# Designing a minibinder for a winged helix-turn-helix regulator

How can a small protein cover a greasy patch while accommodating the charges around it? This site, on a winged helix-turn-helix transcriptional regulator from Actinomycetes, sets tryptophan, methionine and valine side chains among arginines and carboxylates. All structures and binding effects here are computed rather than measured, and may be mistaken.

The target sequence: MALPRTYESQNCSIARSLEVVGDRWTLLVIRSAFEGVRRFDDFQDVLGVARNVLTDRLNRLCDEGIMRRVPYQVRPERHEYRLTRKGVELWPAMMTLLMWGDRHYAPEGAPGDRRPSGL

The 93-residue starting binder, our first lead: GKPLSPRAKAAFESILEAVKDDPVVRFFMKETYDDLKEHPGDPKIRRAAVKNVGAYLLSQKIKAALAASDDDDFDTDGLNLLDDEREARRLLD

Predicted complex (target, then binder):
């Protein structure tokens, strides 16, 4: 019996996770939250994303229990967005993705094998 | 470039010993250390090392926080990657 070479979305936990976090902006919102960003306008400033897109992503993260709204002002009512325990549990996956990306794609990380030839 | 400082070498060697039974984290930290040893004066490599050590430090805080609480009142105050990147910068200075 051959092992599957790919995972189908119905039976793959990575695919199920991608239904929640699998677009570009959602993981970047989460990364910004790990950097201490909590307020809508600060997320928008950091990410440069359209307001309606950010609204949708933050609503979905809250609906999934990855983030929660925490009031900090009453008039007008204003909220912070904070990671929950479920959200913080994503850090090991975020960490390894960050390290892999820094190694292979980031100009701030180590470029590949661009060492001078000693030959 | 100037050689990697004794403080930075000690920090990496301590981290690699601490993660010897975690092959995924050890792999990334070993690659980070090797890159920095090979190009100690390269600011891009140094910035990446600071980011990677900072991420490792946050992981340790998260492990401790998750172990300390099993309930819904979990608090993420004090979990801020930028704080850990500042500490990583001091360690690698």
């Amino acid at each position: 019996m051959a092992l599957p070479r790919t995972y189908e979305s119905q039976n793959c936990s990575i695919a199920r996770s991608l239904e929640v976090v699998g677009d570009r902006w959602t993981l970047l919102v989460i990364r910004s939250a790990f950097e201490g960003v909590r307020r809508f306008d600060d997320f928008q400033d950091v990410l440069g994303v359209a307001r309606n897109v950010l609204t949708d992503r933050l609503n979905r993260l809250c609906d999934e229990g990855i983030m929660r709204r925490v009031p900090y002002q009453v008039r007008p009512e204003r909220h912070e967005y904070r990671l929950t325990r479920k959200g913080v549990e994503l850090w090991p996956a975020m960490m390894t993705l960050l390290m892999w990306g820094d190694r292979h794609y980031a100009p701030e990380g180590a470029p590949g094998d661009r060492r001078p030839s000693g030959l | 470039g100037k050689p990697l400082s004794p403080r930075a070498k000690a920090a990496f060697e301590s981290i690699l010993e601490a993660v010897k039974d975690d092959p995924v984290v050890r792999f990334f930290m070993k690659e980070t250390y090797d890159d920095l040893k090979e190009h100690p004066g390269d600011p891009k490599i140094r910035r990446a090392a600071v980011k990677n050590v900072g991420a490792y430090l946050l992981s340790q805080k998260i492990k401790a926080a998750l172990a300390a609480s099993d309930d819904d009142d979990f608090d993420t105050d004090g979990l801020n990657l930028l704080d850990d990147e500042r500490e990583a910068r001091r360690l690698l200075d």

Each mutant is built on the current lead and compared with it. Replaced residues belong to the binder, and the residues they touch belong to the target.

## 1. F28L/I62L

Phe28, in binder helix 2, packs against Met99 and Trp100; Ile62, in helix 3, against Val88 and Trp91. Keep, cut or indifferent?

Cut; predicted binding worsens. Leu28 trades Trp100 for Thr96, while Leu62 retains both partners. Losing the aromatic contact may matter, but neither replacement is tested alone.

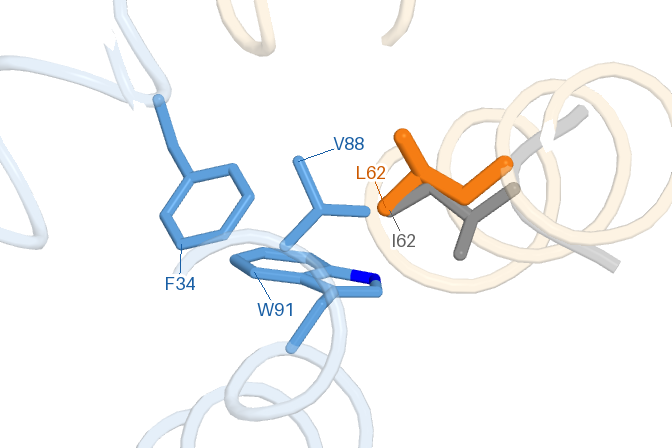
I62L beside target Phe34, Val88 and Trp91, with the old side chain gray, the new one orange and target residues blue. Throughout, dashed lines are the polar contacts of just the one model drawn; the text follows the consensus of the predictions, so the two can differ.

## 2. A48K/F74Q

Ala48, in helix 3, has no steady partner; loop residue Phe74 rests on Thr84, Arg85 and Val88. What does this mutant do to affinity?

Nothing meaningful; predicted affinity holds steady. Lys48 grazes Asp102 and Gln74 loses hold. A new salt bridge from binder Asp73 to target Arg68 may compensate.

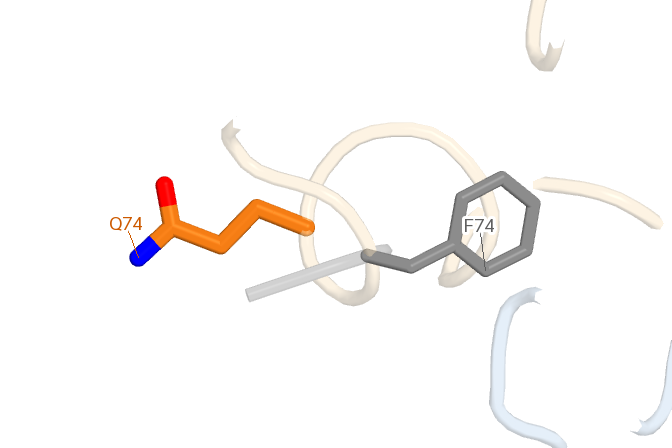
F74Q, with the old binder laid onto the new pose and no target residue close enough to draw.

## 3. A55S/I62M

Ala55, in helix 3, sits against Trp91 and Met95, and Ile62 against Val88 and Trp91. Gain, loss or neutral?

A predicted loss. Ser55 preserves alanine's contacts and Met62 adds Phe34, so contacts alone offer no explanation. A hydroxyl may be costly in such greasy surroundings.

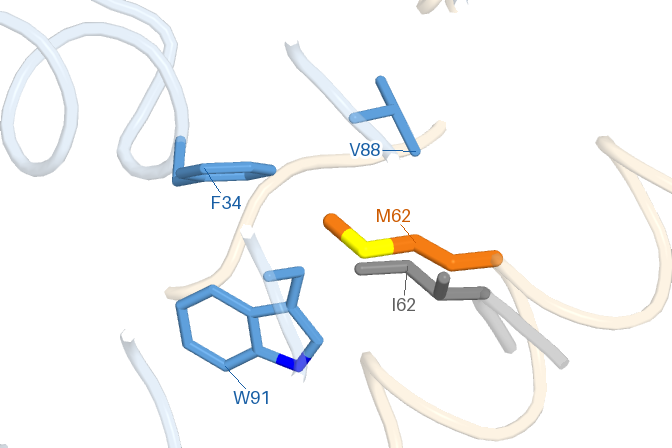
I62M with target Phe34, Val88 and Trp91.

## 4. F28L/E38K/A48I/I62S

Phe28 covers Met99 and Trp100, and Ile62 covers Val88 and Trp91; Glu38 and Ala48 lack steady partners. Keep, cut or indifferent?

Indifferent; modelled binding is flat. Leu28 again exchanges Trp100 for Thr96, Ser62 only brushes its partners, and Lys38 stays free. New packing, including Ile48 on Asp102 and binder Leu58 on Phe34, may offset the losses.

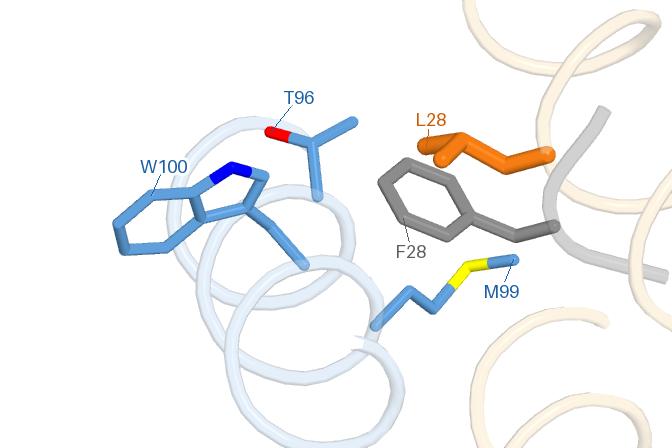
F28L with target Thr96, Met99 and Trp100.

## 5. V25I/E31Q/E38K/I62L

In helix 2, Val25 brushes Met95, Glu31 forms a salt bridge with Arg103, and Glu38 is free. Ile62 meets Val88 and Trp91. How does affinity respond?

It is predicted to hold steady. Gln31 loses the bridge, Lys38 grazes Arg114, and Leu62 keeps its partners. Fuller packing of Ile25 on Met95 may balance the lost charge pair.

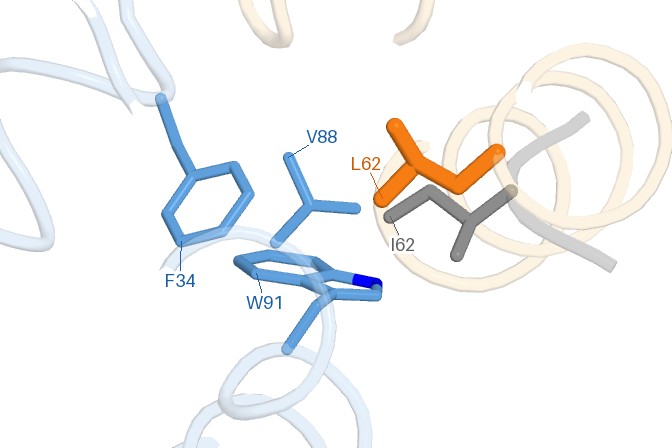
I62L with target Phe34, Val88 and Trp91.

## 6. E38I/I45A

Glu38 has no steady partner, and Ile45, in helix 3, just reaches Pro111. Gain, loss or neutral?

Neutral, by prediction. Neither new side chain holds a contact, suggesting that both positions are peripheral.

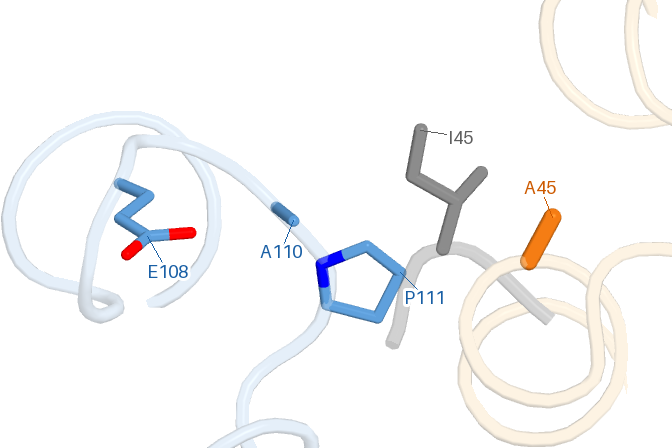
I45A with target Glu108, Ala110 and Pro111.

## 7. L58V/T76M

Leu58, in helix 3, leans on Trp91, and loop residue Thr76 on Leu83. Keep, cut or indifferent?

Cut; computed binding worsens. Val58 still touches Trp91, while Met76 moves to Val88 and hydrogen-bonds to Arg38 through its backbone. The shorter valine may fill its space poorly, or leaving Leu83 may hurt.

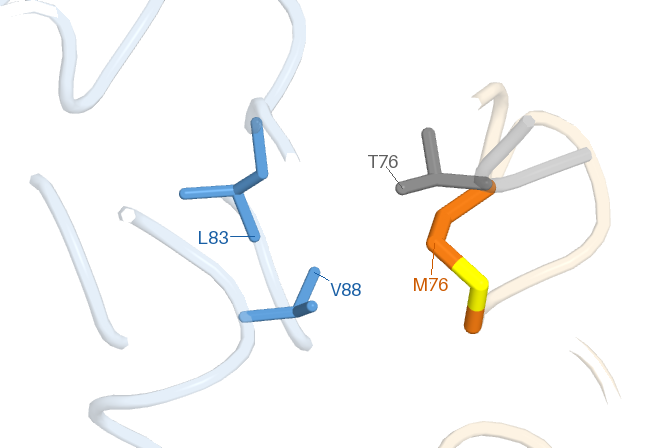
T76M with target Leu83 and Val88.

## 8. F28Y/A48S

Phe28 lies on Met99 and Trp100, while Ala48 has no steady contact. What happens to affinity?

Predicted affinity rises, and this mutant becomes the current lead. Tyr28 keeps both partners and adds Arg103; Ser48 hydrogen-bonds to Asp102. Each adds a hydroxyl where greasy surface meets charge, so either could contribute.

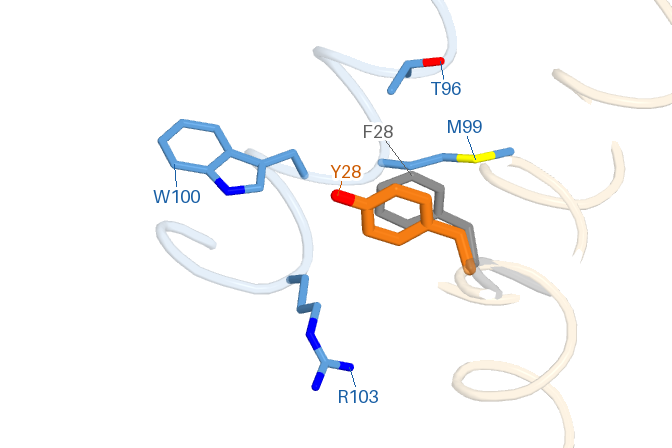
F28Y with target Thr96, Met99, Trp100 and Arg103.

## 9. I62D/F74Y

In the current lead, Ile62 contacts Phe34 and Trp91, and Phe74 contacts Thr84, Arg85 and Val88. Gain, loss or neutral?

A large predicted loss. The mutant cannot be placed reliably on the target, so its contacts are unknown. Burying a carboxylate among aromatic rings is probably costly, though Tyr74 may share the blame.

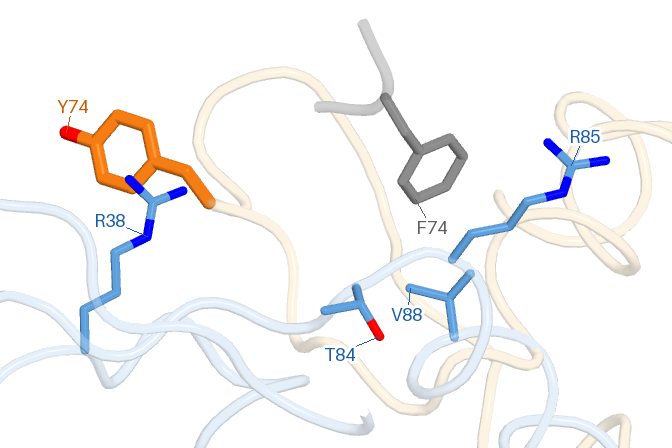
F74Y near target Arg38, Thr84, Arg85 and Val88, with the mutant laid onto the earlier design's pose.

## 10. E31A/L82T

Glu31 pairs with Arg103, and Leu82, in helix 4, packs against Glu35. Keep, cut or indifferent?

Cut; binding is expected to worsen. Both shorter side chains only skim their partners. The lost salt bridge and thinner packing may both count, since mutant 5 tolerates losing that bridge.

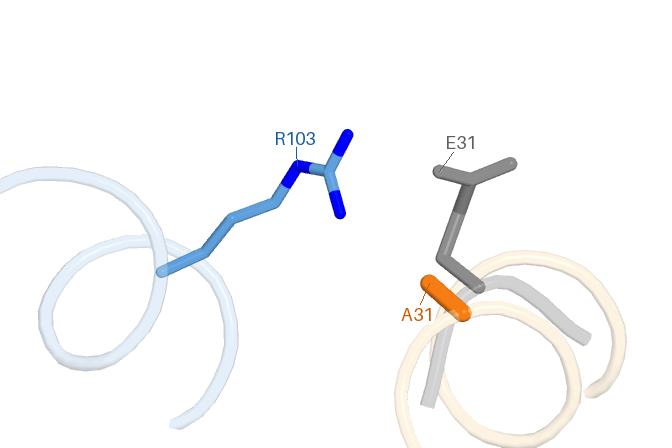
E31A with target Arg103.

## 11. Y28K/M29V/K51M/F74Y

Tyr28 spans Met99, Trp100 and Arg103, and Phe74 spans Thr84, Arg85 and Val88. Met29 brushes Met99, and Lys51 brushes Asp102. What does this do to affinity?

It lowers predicted affinity sharply. Lys28 bridges to Asp102 but abandons Trp100 and Arg103, Val29 loses contact, and Tyr74 retains only Val88. Met51 gains Leu98, Asp102 and Arg114, apparently too little to repay the lost aromatic packing.

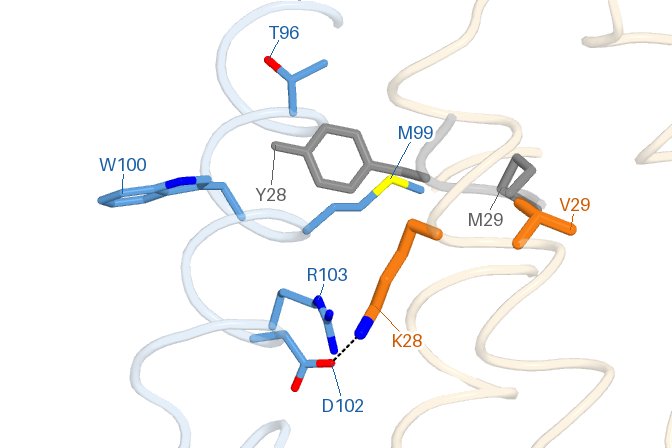
Y28K/M29V with target Thr96, Met99, Trp100, Asp102 and Arg103.

## 12. N52Y/L66I/T76D/E85R

In helix 3, Asn52 touches Met99, and Leu66 touches Arg85, Val88 and Glu89. Thr76 meets Leu83; binder Glu85, in helix 4, is free. Gain, loss or neutral?

A predicted gain, and all four replacements enter the current lead. Tyr52 packs on Leu98, Met99 and Asp102, hydrogen-bonding to Asp102 and the Met99 backbone. Asp76 takes over binder Asp77's salt bridges to Arg38 and Arg82 and bonds to the Leu83 backbone. Ile66 drops Glu89, and binder Arg85 grazes Glu35 and Leu98. Tyr52 and Asp76 seem the likeliest contributors, though neither is isolated.

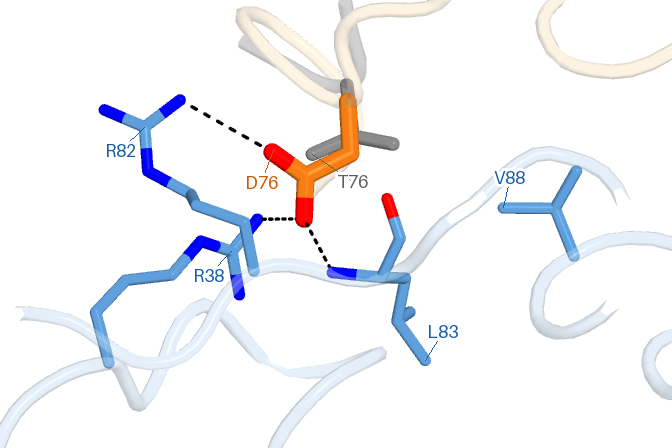
T76D with target Arg38, Arg82, Leu83 and Val88.

## 13. E31L/S69G

Glu31 bridges to Arg103, and the backbone of loop residue Ser69 hydrogen-bonds to target Arg85. Keep, cut or indifferent?

Cut; modelled binding worsens. Leu31 packs on Arg103 without pairing its charge, and Gly69 lets go, perhaps because glycine loosens the loop. Binder Tyr52 also loses Leu98 and Asp102, so the cost may be spread out.

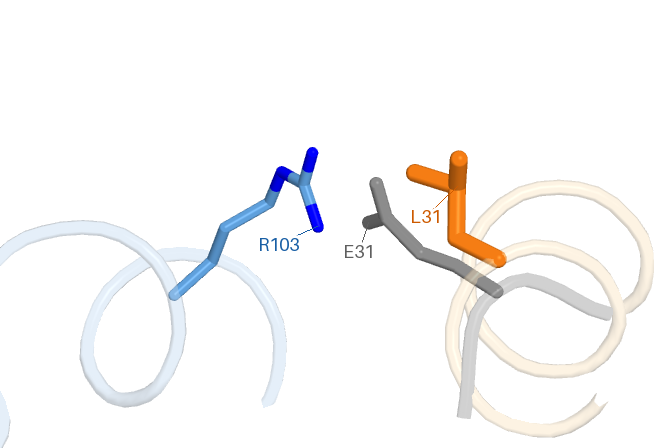
E31L with target Arg103.

## 14. M29F/I66L

Met29, in helix 2, now lacks a steady partner, while Ile66 contacts target Arg85 and Val88. Where does affinity go?

Up, by prediction, making this the current lead. Phe29 reaches Met95, while the restored Leu66 has the same partners as isoleucine. The favorable pairing of an aromatic ring with methionine is the likelier cause, though it is not tested alone.

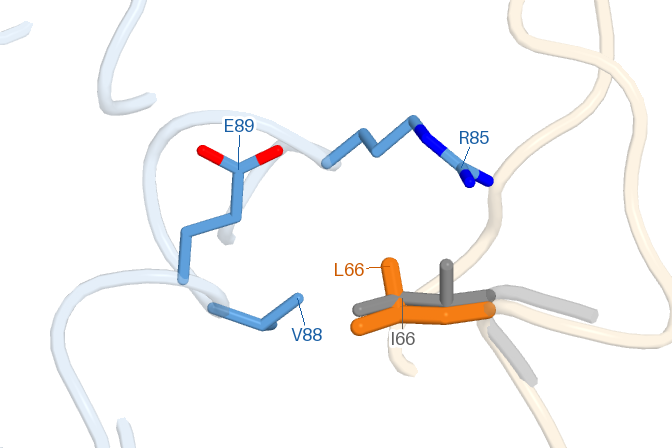
I66L with target Arg85, Val88 and Glu89.

## 15. I62L/F74L

Ile62 packs against Phe34, Val88 and Trp91, and Phe74 against Thr84, Arg85 and Val88. Gain, loss or neutral?

A computed loss. Leu62 gives up Phe34 and Leu74 gives up Thr84, while binder Asp71 and Asp75 lose salt bridges to target Arg85 and Arg82. With mutant 5 tolerating Leu62, a disturbed loop is a plausible cause.

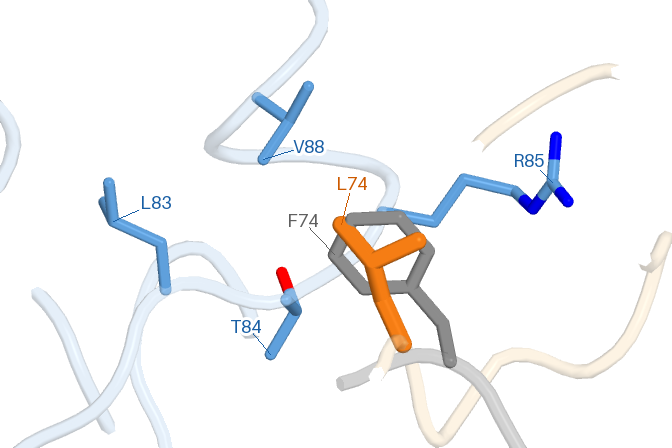
F74L with target Leu83, Thr84, Arg85 and Val88.

## 16. D35N/R85H

Asp35, in helix 2, bridges to Arg114; binder Arg85 grazes Glu35 and Leu98. Keep, cut or indifferent?

Indifferent; predicted binding is flat, and the current lead stays. Asn35 just reaches Arg114 and His85 loses contact, suggesting that these edge interactions are worth little.

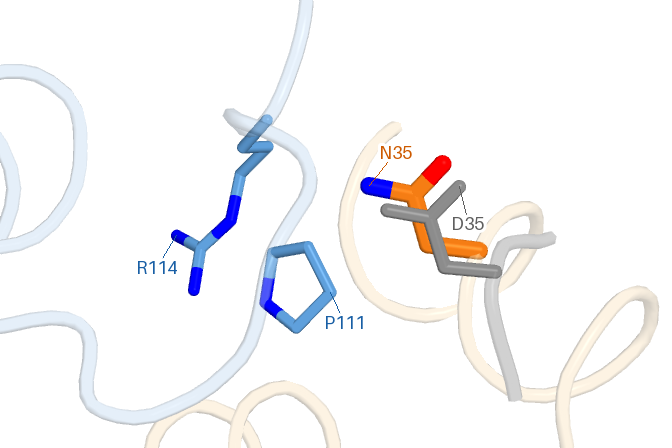
D35N with target Pro111 and Arg114.

## 17. K51R/Y52E/D76T/L81F

Lys51 bridges to Asp102, and Tyr52 engages Leu98, Met99 and Asp102. Asp76 holds Arg38, Arg82 and Leu83; Leu81, in helix 4, meets Phe34, Glu35 and Trp91. What happens to affinity?

Predicted affinity falls. Arg51 and Phe81 keep their partners and add Leu98, but Glu52 retains only Met99 and Thr76 only Leu83. The lost hydrogen bonds and salt bridges probably outweigh the added packing, and Glu52 may repel Asp102.

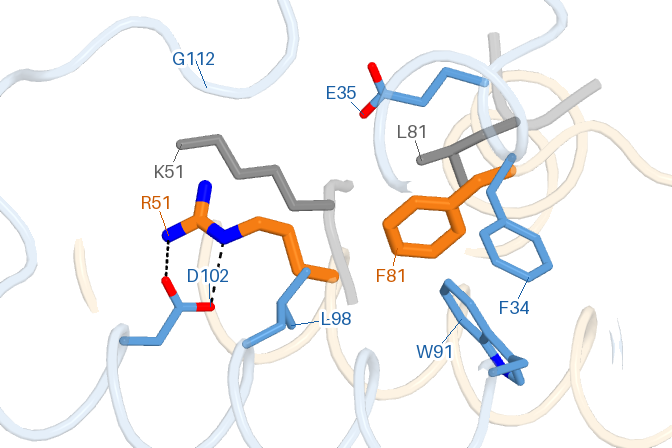
L81F/K51R with target Phe34, Glu35, Trp91, Leu98 and Asp102.

## What this target wants

Mutant 14 is the best design, with a confidently modelled interface and far better predicted binding than the start. Its net replacements are F28Y/M29F/A48S/N52Y/T76D/E85R.

The final sequence: GKPLSPRAKAAFESILEAVKDDPVVRFYFKETYDDLKEHPGDPKIRRSAVKYVGAYLLSQKIKAALAASDDDDFDDDGLNLLDDRREARRLLD

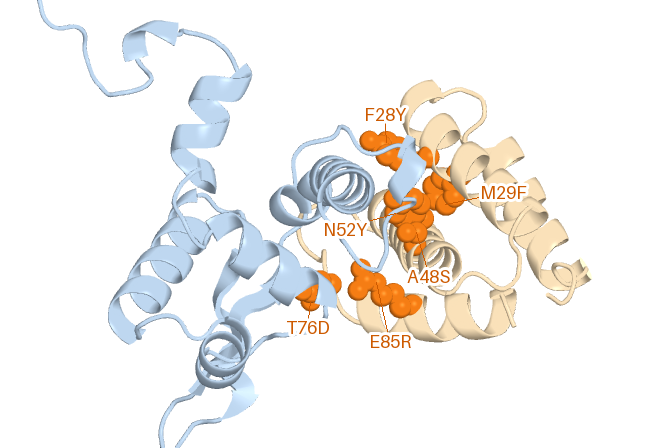
The final complex, with the target pale blue, the binder pale orange and side chains that differ from the start as orange spheres.

The predictions favor nonpolar side chains at binder Ala55, Leu58, Ile62 and Leu81 around target Trp91, and aromatic rings at binder 28, 29 and 52 along the target helix from Met95 to Arg103. Target Asp102 suits hydrogen-bond donors such as binder Ser48 and Tyr52. Binder Glu31 and Asp76 supply acids for target Arg103, Arg38 and Arg82, while binder Ser69 and Phe74 hold the loop against target Arg85. Binder positions 35, 38, 45 and 85 look permissive.

The predictions discourage charge at binder 62, lysine at 28, glutamate at 52 and tyrosine or leucine at 74. Every replacement comes with others, so these preferences remain inferences.